# Side-chain swaps in a nanobody against acylphosphatase

## The sequences and the site

The target is acylphosphatase from Brockia lithotrophica: MKRLFLRIVGRVQGVGYRAFVLREATRRGITGWVRNEPDGSVTAEVQGDDRSLSDLLLALKEGPPAARVDDLVIEERPVIPEEKSFRIAYR

The starting binder is a nanobody (VHH): QVQLVESGGGLVQPGGSLRLSCVASGFSISTYDMNWFRQAPGKEREFVAGVFAILGITYYADSVKGRFTVSRDDAKNTVYLQMNSLKPEDTGVYYCKRASRSPERSLWGQGTQVTVSS

Backbone model:
Amino acid sequence: MKRLFLRIVGRVQGVGYRAFVLREATRRGITGWVRNEPDGSVTAEVQGDDRSLSDLLLALKEGPPAARVDDLVIEERPVIPEEKSFRIAYR
Amino acid sequence: QVQLVESGGGLVQPGGSLRLSCVASGFSISTYDMNWFRQAPGKEREFVAGVFAILGITYYADSVKGRFTVSRDDAKNTVYLQMNSLKPEDTGVYYCKRASRSPERSLWGQGTQVTVSS
Repeated sequence: MKRLFLRIVGRVQGVGYRAFVLREATRRGITGWVRNEPDGSVTAEVQGDDRSLSDLLLALKEGPPAARVDDLVIEERPVIPEEKSFRIAYR
Repeated sequence: QVQLVESGGGLVQPGGSLRLSCVASGFSISTYDMNWFRQAPGKEREFVAGVFAILGITYYADSVKGRFTVSRDDAKNTVYLQMNSLKPEDTGVYYCKRASRSPERSLWGQGTQVTVSS
């Protein structure tokens, strides 16, 4: 069980990216959140087992058809016990 | 003072192999997604391969899958690209890139020339 902070850079807002992250994370039993940032990036925290996180990261690097992902920056975070869902967050 | 230095390029026959190295200095690669790009004369830089900092996940352009292997050695602060079954279309300058992490912009190496003669 690990928790990761993600910053996704590129043409990733206004292209269905957050809905894509929600769908892919939920399908894999990954908990956390995803958010648009004022600078045009998308940030997320994602928590799950190593295999599920690996599969998610590969999917997020590709993104939905309308997106262009230029960079995917990853930092480890402390696990949040008993987190049960993935959500789209708003400021 | 922060830099990436590629080495290991050279001239090789089709079907041959090369191993590229990218040594980082002034920072630790341990928290960065690290990439290889290449550029043929008259073309734009294209993505070749990458390795995430976390979990060591590797990913590749379709044109190199099964032939190239990217790896990292965080203790040596070095990223490698093993290139097998080289083709003339693999010819170009190969660049190491540290992915951006706000507020830090992407960092590029100066490149190493790979030439596959047909």

The site spans a helical surface of the target (D50, L53, S54, L57, L58, K61) and the adjoining strands (K2, L4 and D71 through E76). The binder's CDR2 loop covers the largely nonpolar ground between them, while CDR3 lies along the strand from D71 to E75. Numbering is sequential along each chain and follows no antibody scheme.

All structures and binding outcomes here are computed predictions, not measurements. Each trial makes one or more swaps in the reference, the best design so far.

## CDR2 against strand and helix

Trial 1 tests I54V+S106Y. Binder I54 rests against target L4, I74 and E76, and S106 in CDR3 only grazes target D71. The pair leaves a weaker predicted binder, and the starting design remains the reference. The variant cannot be placed reliably on the target. Valine may reach the strands less well, or tyrosine may crowd the edge of the site, but the effects cannot be separated.

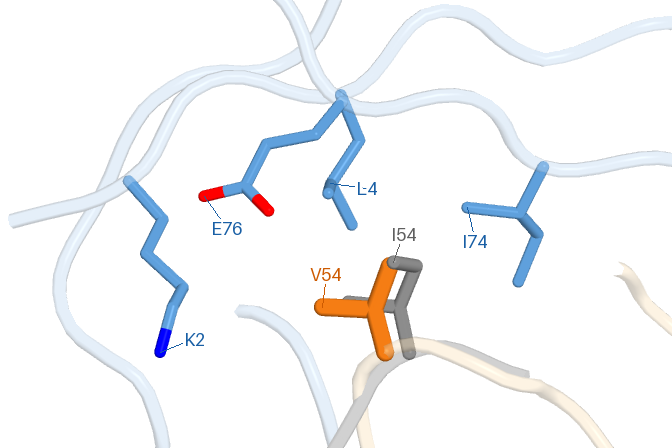
I54V beside target K2, L4, I74 and E76, with the old side chain gray, the new one orange and target residues blue. Dashes in these pictures mark polar contacts in a single prediction; the text counts only contacts that most of the models share.

Trial 2 tests I57V, at a CDR2 residue lying against target S54, L57 and L58. Bearing this swap, the binder is predicted to bind more strongly, and it becomes the reference. V57 keeps target S54 and L58 but no longer reaches L57. A lost contact does not itself explain a gain, though a shorter nonpolar branch may sit more comfortably against the helix.

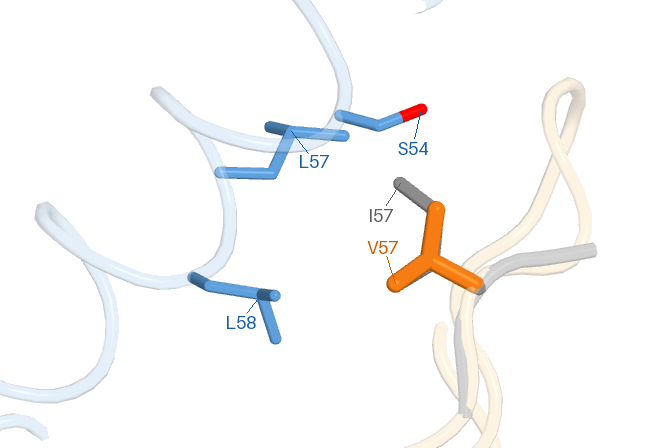
I57V with target S54, L57 and L58.

Trial 3 tests V57Q, replacing the valine that meets target S54 and L58. This binder should bind far less avidly than the reference, so valine stays. No dependable binding geometry emerges. Glutamine is longer and ends in a polar amide, probably a poor match for a spot beside leucine that accommodates isoleucine and favors valine.

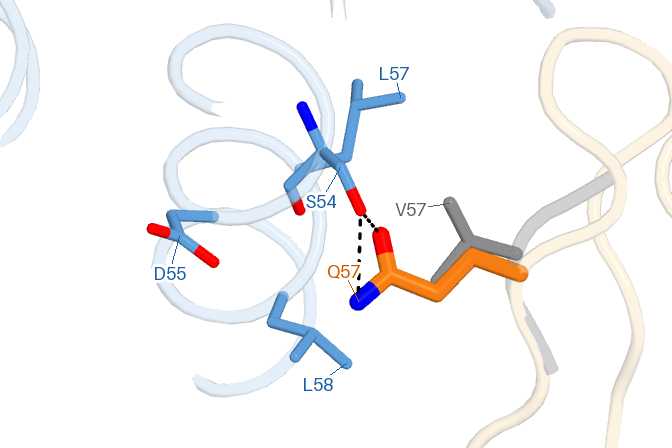
V57Q with target S54, D55, L57 and L58.

## The loops around target D71 and K61

Trial 4 tests A99V+S102Y in CDR3. Binder A99 sits against target D71, and S102 hydrogen-bonds to target D39. For this variant, the modelled interface binds much worse, and neither swap is kept. Its position on the target is uncertain. Both swaps add bulk, and a tyrosine hydroxyl lies too far out to reproduce serine's bond easily, but either change could be responsible.

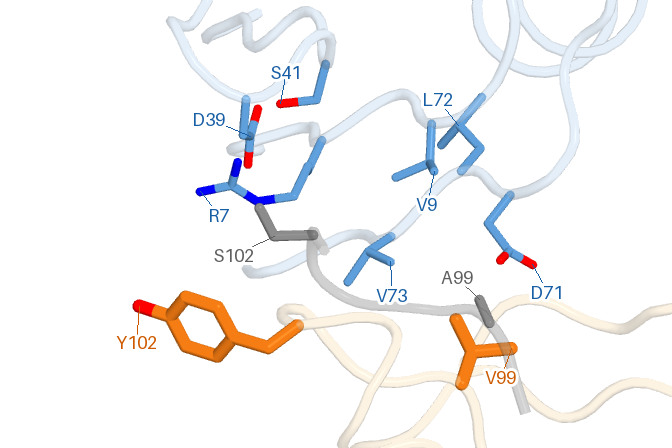
A99V+S102Y with target R7, V9, D39, S41, D71, L72 and V73.

Trial 5 tests T31E+S102Y. Binder T31 in CDR1 lies at the fringe of target V73 and I74, while S102 has its bond to D39. Predicted binding shows a loss relative to the reference, which is retained. The arrangement is again unresolved. S102Y is common to this loss and the previous one, which casts suspicion on it, although glutamate near an acidic strand could also be unfavorable.

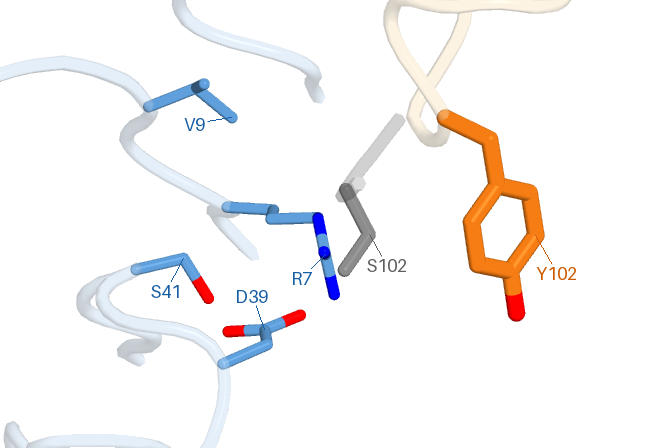
S102Y with target R7, V9, D39 and S41.

Trial 6 tests D33R+F52W. Binder D33 in CDR1 makes marginal contact with target K61 and L72, whereas F52 in CDR2 nestles among L57, K61, L72 and I74. The swaps leave a much weaker predicted binder and are dropped. The model settles on no trustworthy placement. Two larger side chains may crowd the center of the site, and arginine could also repel target K61.

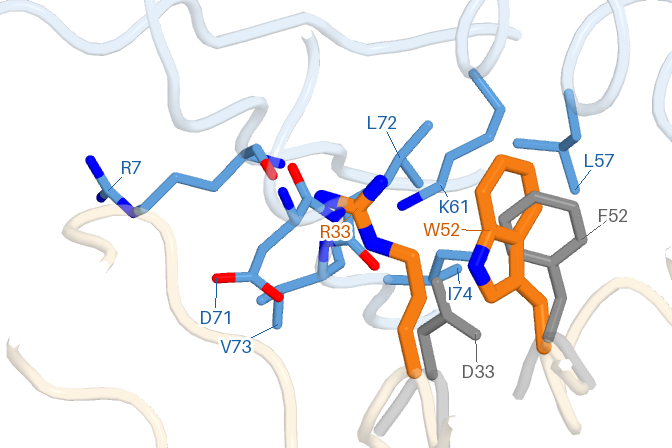
D33R+F52W laid onto the earlier design's pose, with target R7, L57, K61, D71, L72, V73 and I74.

Trial 7 tests T31G+Y59F. Binder T31 skims target V73 and I74, and Y59 in CDR2 leans on target L58 and K61. With these swaps, the binder is expected to bind less strongly, so the reference stands. The new contacts cannot be assigned with confidence. Phenylalanine keeps the ring but loses the hydroxyl, and glycine may loosen CDR1; either could matter.

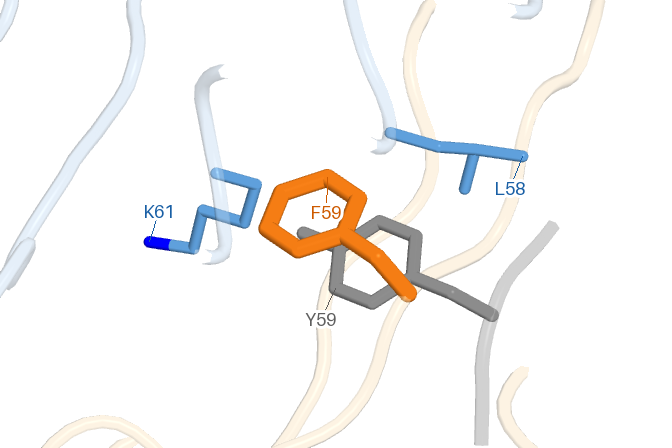
Y59F with target L58 and K61.

Trial 8 tests A99L, at the small binder side chain against target D71. The binder with A99L should bind less avidly than the reference, and the swap is discarded. No reliable complex is obtained. Leucine may project too far into the space beside the strand, although this single swap says little about intermediate sizes.

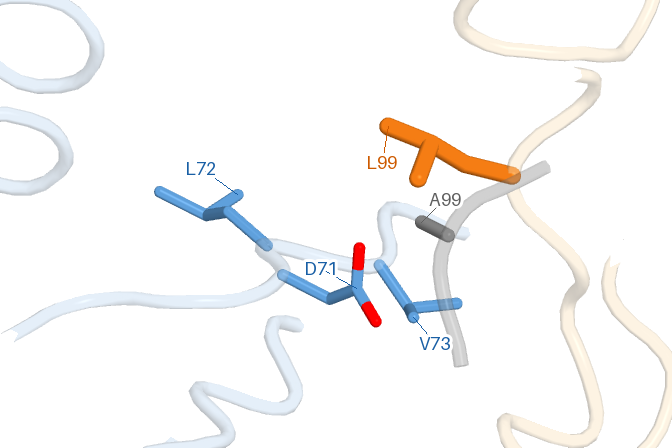
A99L with target D71, L72 and V73.

Trial 9 tests F52Y, altering the binder ring that contacts target L57, K61, L72 and I74. For this variant, the interface is predicted to bind worse, and phenylalanine stays. The docking is uncertain, but the only chemical difference is a hydroxyl. In such nonpolar surroundings it probably lacks either room or a hydrogen-bond partner.

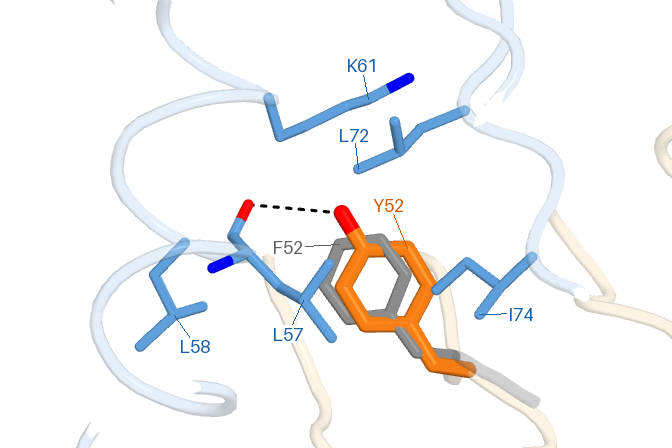
F52Y with target L57, L58, K61, L72 and I74.

## The helix face and the D71–E75 strand

Trial 10 tests L55I+Y59L in CDR2. Binder L55 fits against target K2, D50 and L53, and Y59 against L58 and K61. The computed result is a large loss in binding, and the reference is unchanged. The variant has no well-defined placement. Isoleucine moves the branch toward the backbone and leucine replaces a flat ring, so shape may matter at either position beyond simple hydrophobicity.

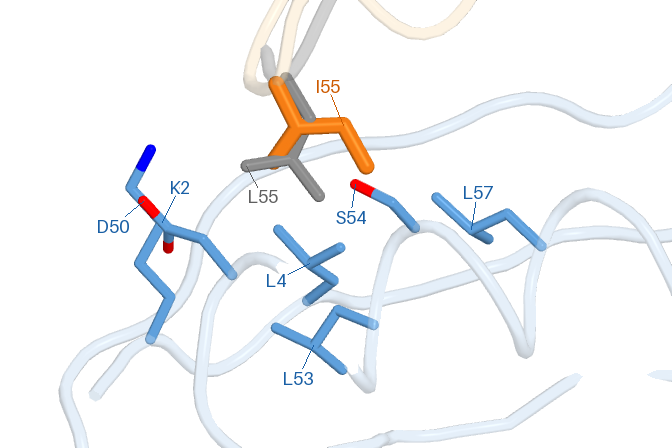
L55I with target K2, L4, D50, L53, S54 and L57.

Trial 11 tests Y59G+R101K. Binder Y59 covers target L58 and K61, while R101 in CDR3 lies over target V73 and forms a salt bridge with E75. The pair leaves a far weaker predicted binder and is set aside. No credible pose is available to inspect. Glycine removes the whole ring, and lysine keeps the charge but lacks arginine's broad, flat end; their shares of the loss are unknown.

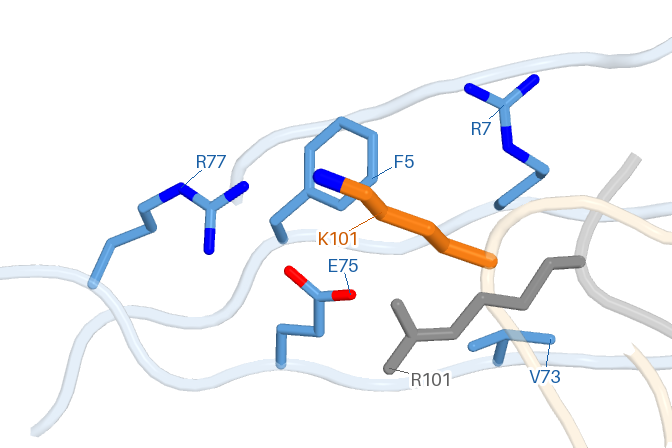
R101K with target F5, R7, V73, E75 and R77.

Trial 12 tests D33N+A99V. Binder D33 lies just within reach of target K61 and L72, and A99 meets target D71. Bearing both swaps, the binder is predicted to bind much more strongly and becomes the reference. N33 hydrogen-bonds to the backbone of target L72, V99 retains contact with D71, and binder R101 now also rests against E75. Meanwhile binder I54 loses target I74, and the K97 salt bridge and S106 hydrogen bond to target D71 disappear.

Asparagine can donate a hydrogen bond where charged aspartate cannot, and it removes a negative charge near an acidic strand. That is a plausible source of the gain, but neither swap is tested alone. The result does show that V99 can be accommodated, despite the loss in trial 4.

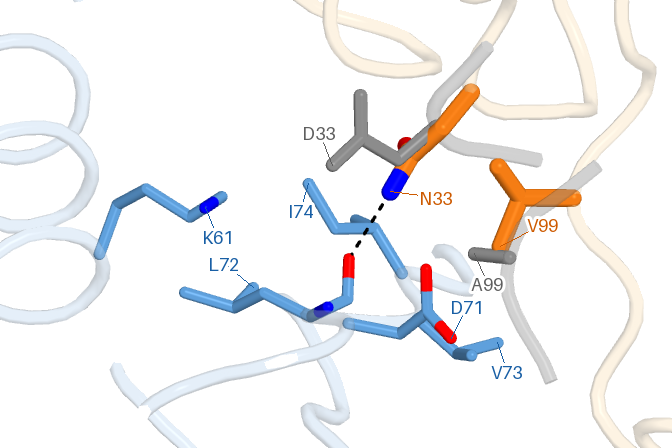
D33N+A99V with target K61, D71, L72, V73 and I74.

Trial 13 tests L55F, at the binder leucine against target K2, D50 and L53. This binder should bind far less avidly than the reference, so leucine is kept. F55 holds those contacts and adds target S54 and L57. Elsewhere, binder F47 meets target K61, and binder K65 and K97 form salt bridges with target E62 and D71, but F52 loses K61 and I54 loses E76. The larger ring appears to shift the binder, and the added contacts do not amount to a better fit.

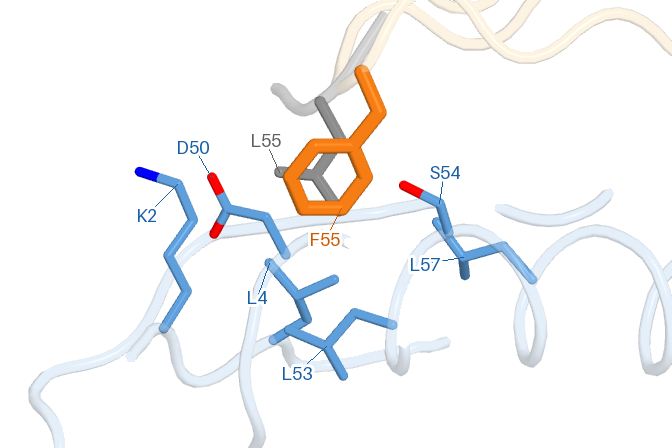
L55F with target K2, L4, D50, L53, S54 and L57.

Trial 14 tests A53I+R101F. Binder A53 in CDR2 brushes target I74, and R101 contacts target V73 and pairs with E75. For this variant, the modelled interface binds much worse, and the reference stands. The binder's placement is unreliable. Phenylalanine cannot form the salt bridge and isoleucine may crowd CDR2, so both are plausible causes.

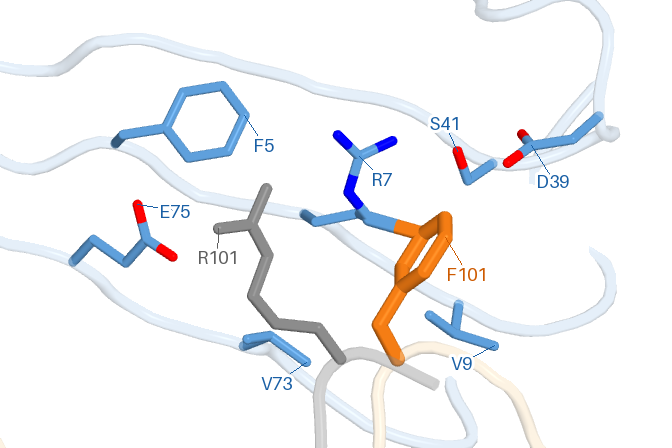
R101F with target F5, R7, V9, D39, S41, V73 and E75.

## The CDR2 core and the rim of the site

Trial 15 tests T58P+S100G. Binder T58 in CDR2 only just reaches target L58, and S100 in CDR3 is similarly peripheral to target V73. Predicted binding shows a gain over the reference, and both swaps are carried forward. P58 and G100 remain just as peripheral, so contacts do not explain the gain. Proline may stiffen CDR2, or glycine may ease a turn in CDR3.

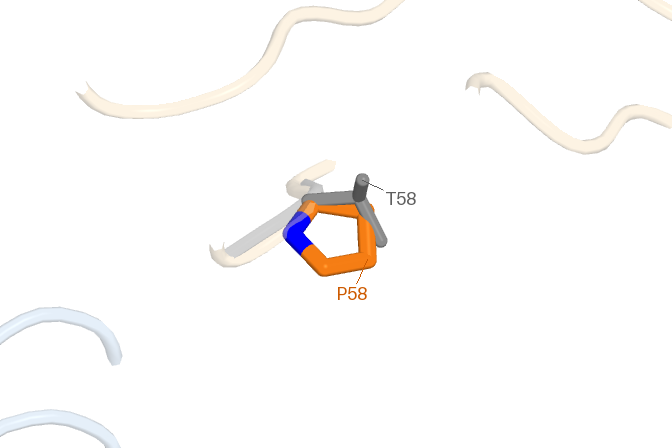
T58P, with no target residue close enough to be drawn.

Trial 16 tests F52W alone, at the binder ring among target L57, K61, L72 and I74. The swap leaves a much weaker predicted binder and is not adopted. W52 keeps those neighbors and also reaches target L58. Together with F52Y, this suggests a space that suits a plain phenyl ring and tolerates added bulk or polarity poorly.

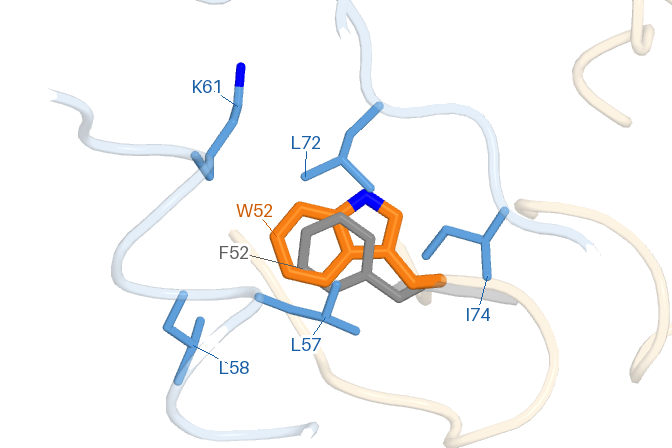
F52W with target L57, L58, K61, L72 and I74.

Trial 17 tests P58I+G100D, at the binder residues that graze target L58 and V73, respectively. With these swaps, the binder is expected to bind far less strongly, so proline and glycine stay. Both new residues remain marginal. Binder I54 trades target K2 for I74, F52 loses target K61, and K97 regains its salt bridge to D71. Altered loop shape, or a new negative charge near the acidic strand, may underlie the loss.

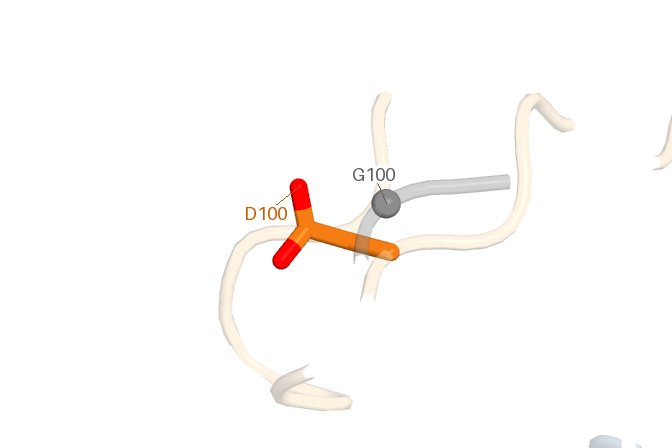
G100D, with no target residue close enough to be drawn.

Trial 18 tests I54K, at a binder residue that now lies against target K2 and E76. The binder with I54K should bind much less avidly than the reference, which is retained. K54 forms a salt bridge with E76, but the contact with K2 goes, and binder R101 loses target V73. An exposed ion pair probably cannot repay the loss of isoleucine's nonpolar fit, particularly with the positive K2 nearby.

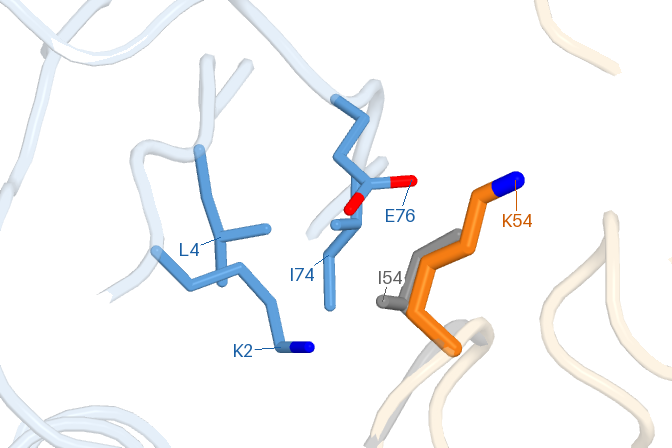
I54K with target K2, L4, I74 and E76.

Trial 19 tests A53G+V99D. In the reference, binder A53 and V99 make only glancing contact with target I74 and D71, respectively. For this variant, the interface is predicted to bind far worse, and neither swap is kept. G53 stays peripheral and binder I54 regains target I74, but D99 puts a negative charge close to target D71. Repulsion is a likely contributor, though glycine may also loosen CDR2.

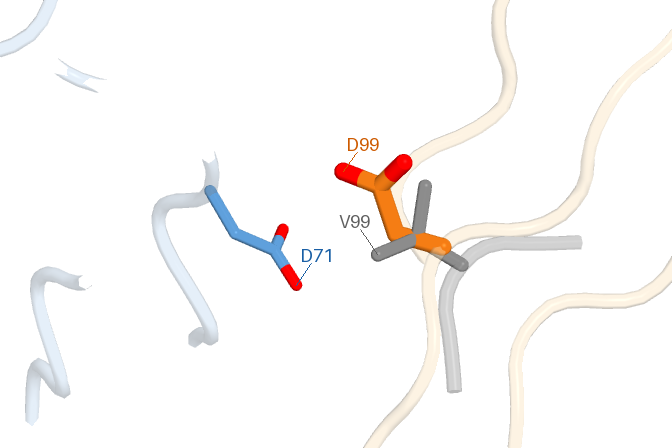
V99D with target D71.

## What the target wants from a binder

The best design overall comes from trial 15 and carries D33N+I57V+T58P+A99V+S100G. It has a confidently modelled interface and is predicted to bind far better than the start.

Its sequence is: QVQLVESGGGLVQPGGSLRLSCVASGFSISTYNMNWFRQAPGKEREFVAGVFAILGVPYYADSVKGRFTVSRDDAKNTVYLQMNSLKPEDTGVYYCKRVGRSPERSLWGQGTQVTVSS

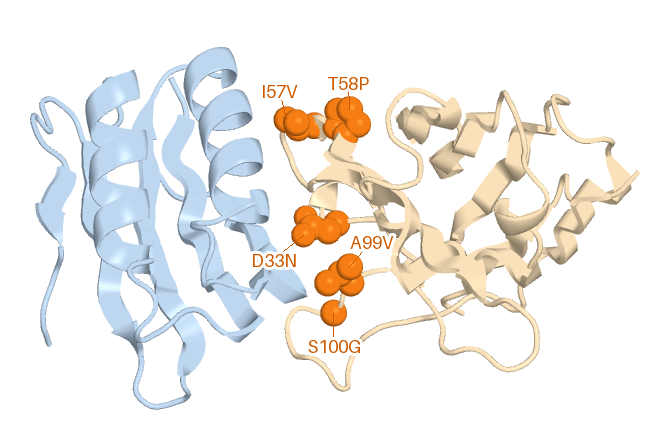
The whole final complex, with the target pale blue, the binder pale orange and side chains that differ from the start as orange spheres.

The predictions favor a closely fitted, mostly nonpolar CDR2. Binder F52 supplies a plain aromatic ring among target L57, K61, L72 and I74. Branched aliphatic side chains surround it: I54 against target K2 and E76, L55 against K2, D50 and L53, and the compact V57 against S54 and L58. Binder Y59 rests on target K61 and is worth retaining, although it is only ever changed alongside another residue.

Along the strand, the predictions favor a neutral hydrogen-bond donor at binder position 33 for the target L72 backbone, paired with a modest nonpolar residue at 99. Binder R101 lies over target V73; its E75 salt bridge in earlier designs is not evident in the final model, and its replacements lose only in pairs. P58 and G100 are favored together, perhaps for loop shape.

The swaps to avoid are larger rings at binder positions 52 and 55, a hydroxyl on the ring at 52, long polar or charged side chains at 54 and 57, and leucine at 99. On less direct evidence, tyrosine at 102 and acidic residues near target D71 are also disfavored. Extra contacts or salt bridges alone are a poor guide here, as the predictions appear to favor side chains that fit the space available.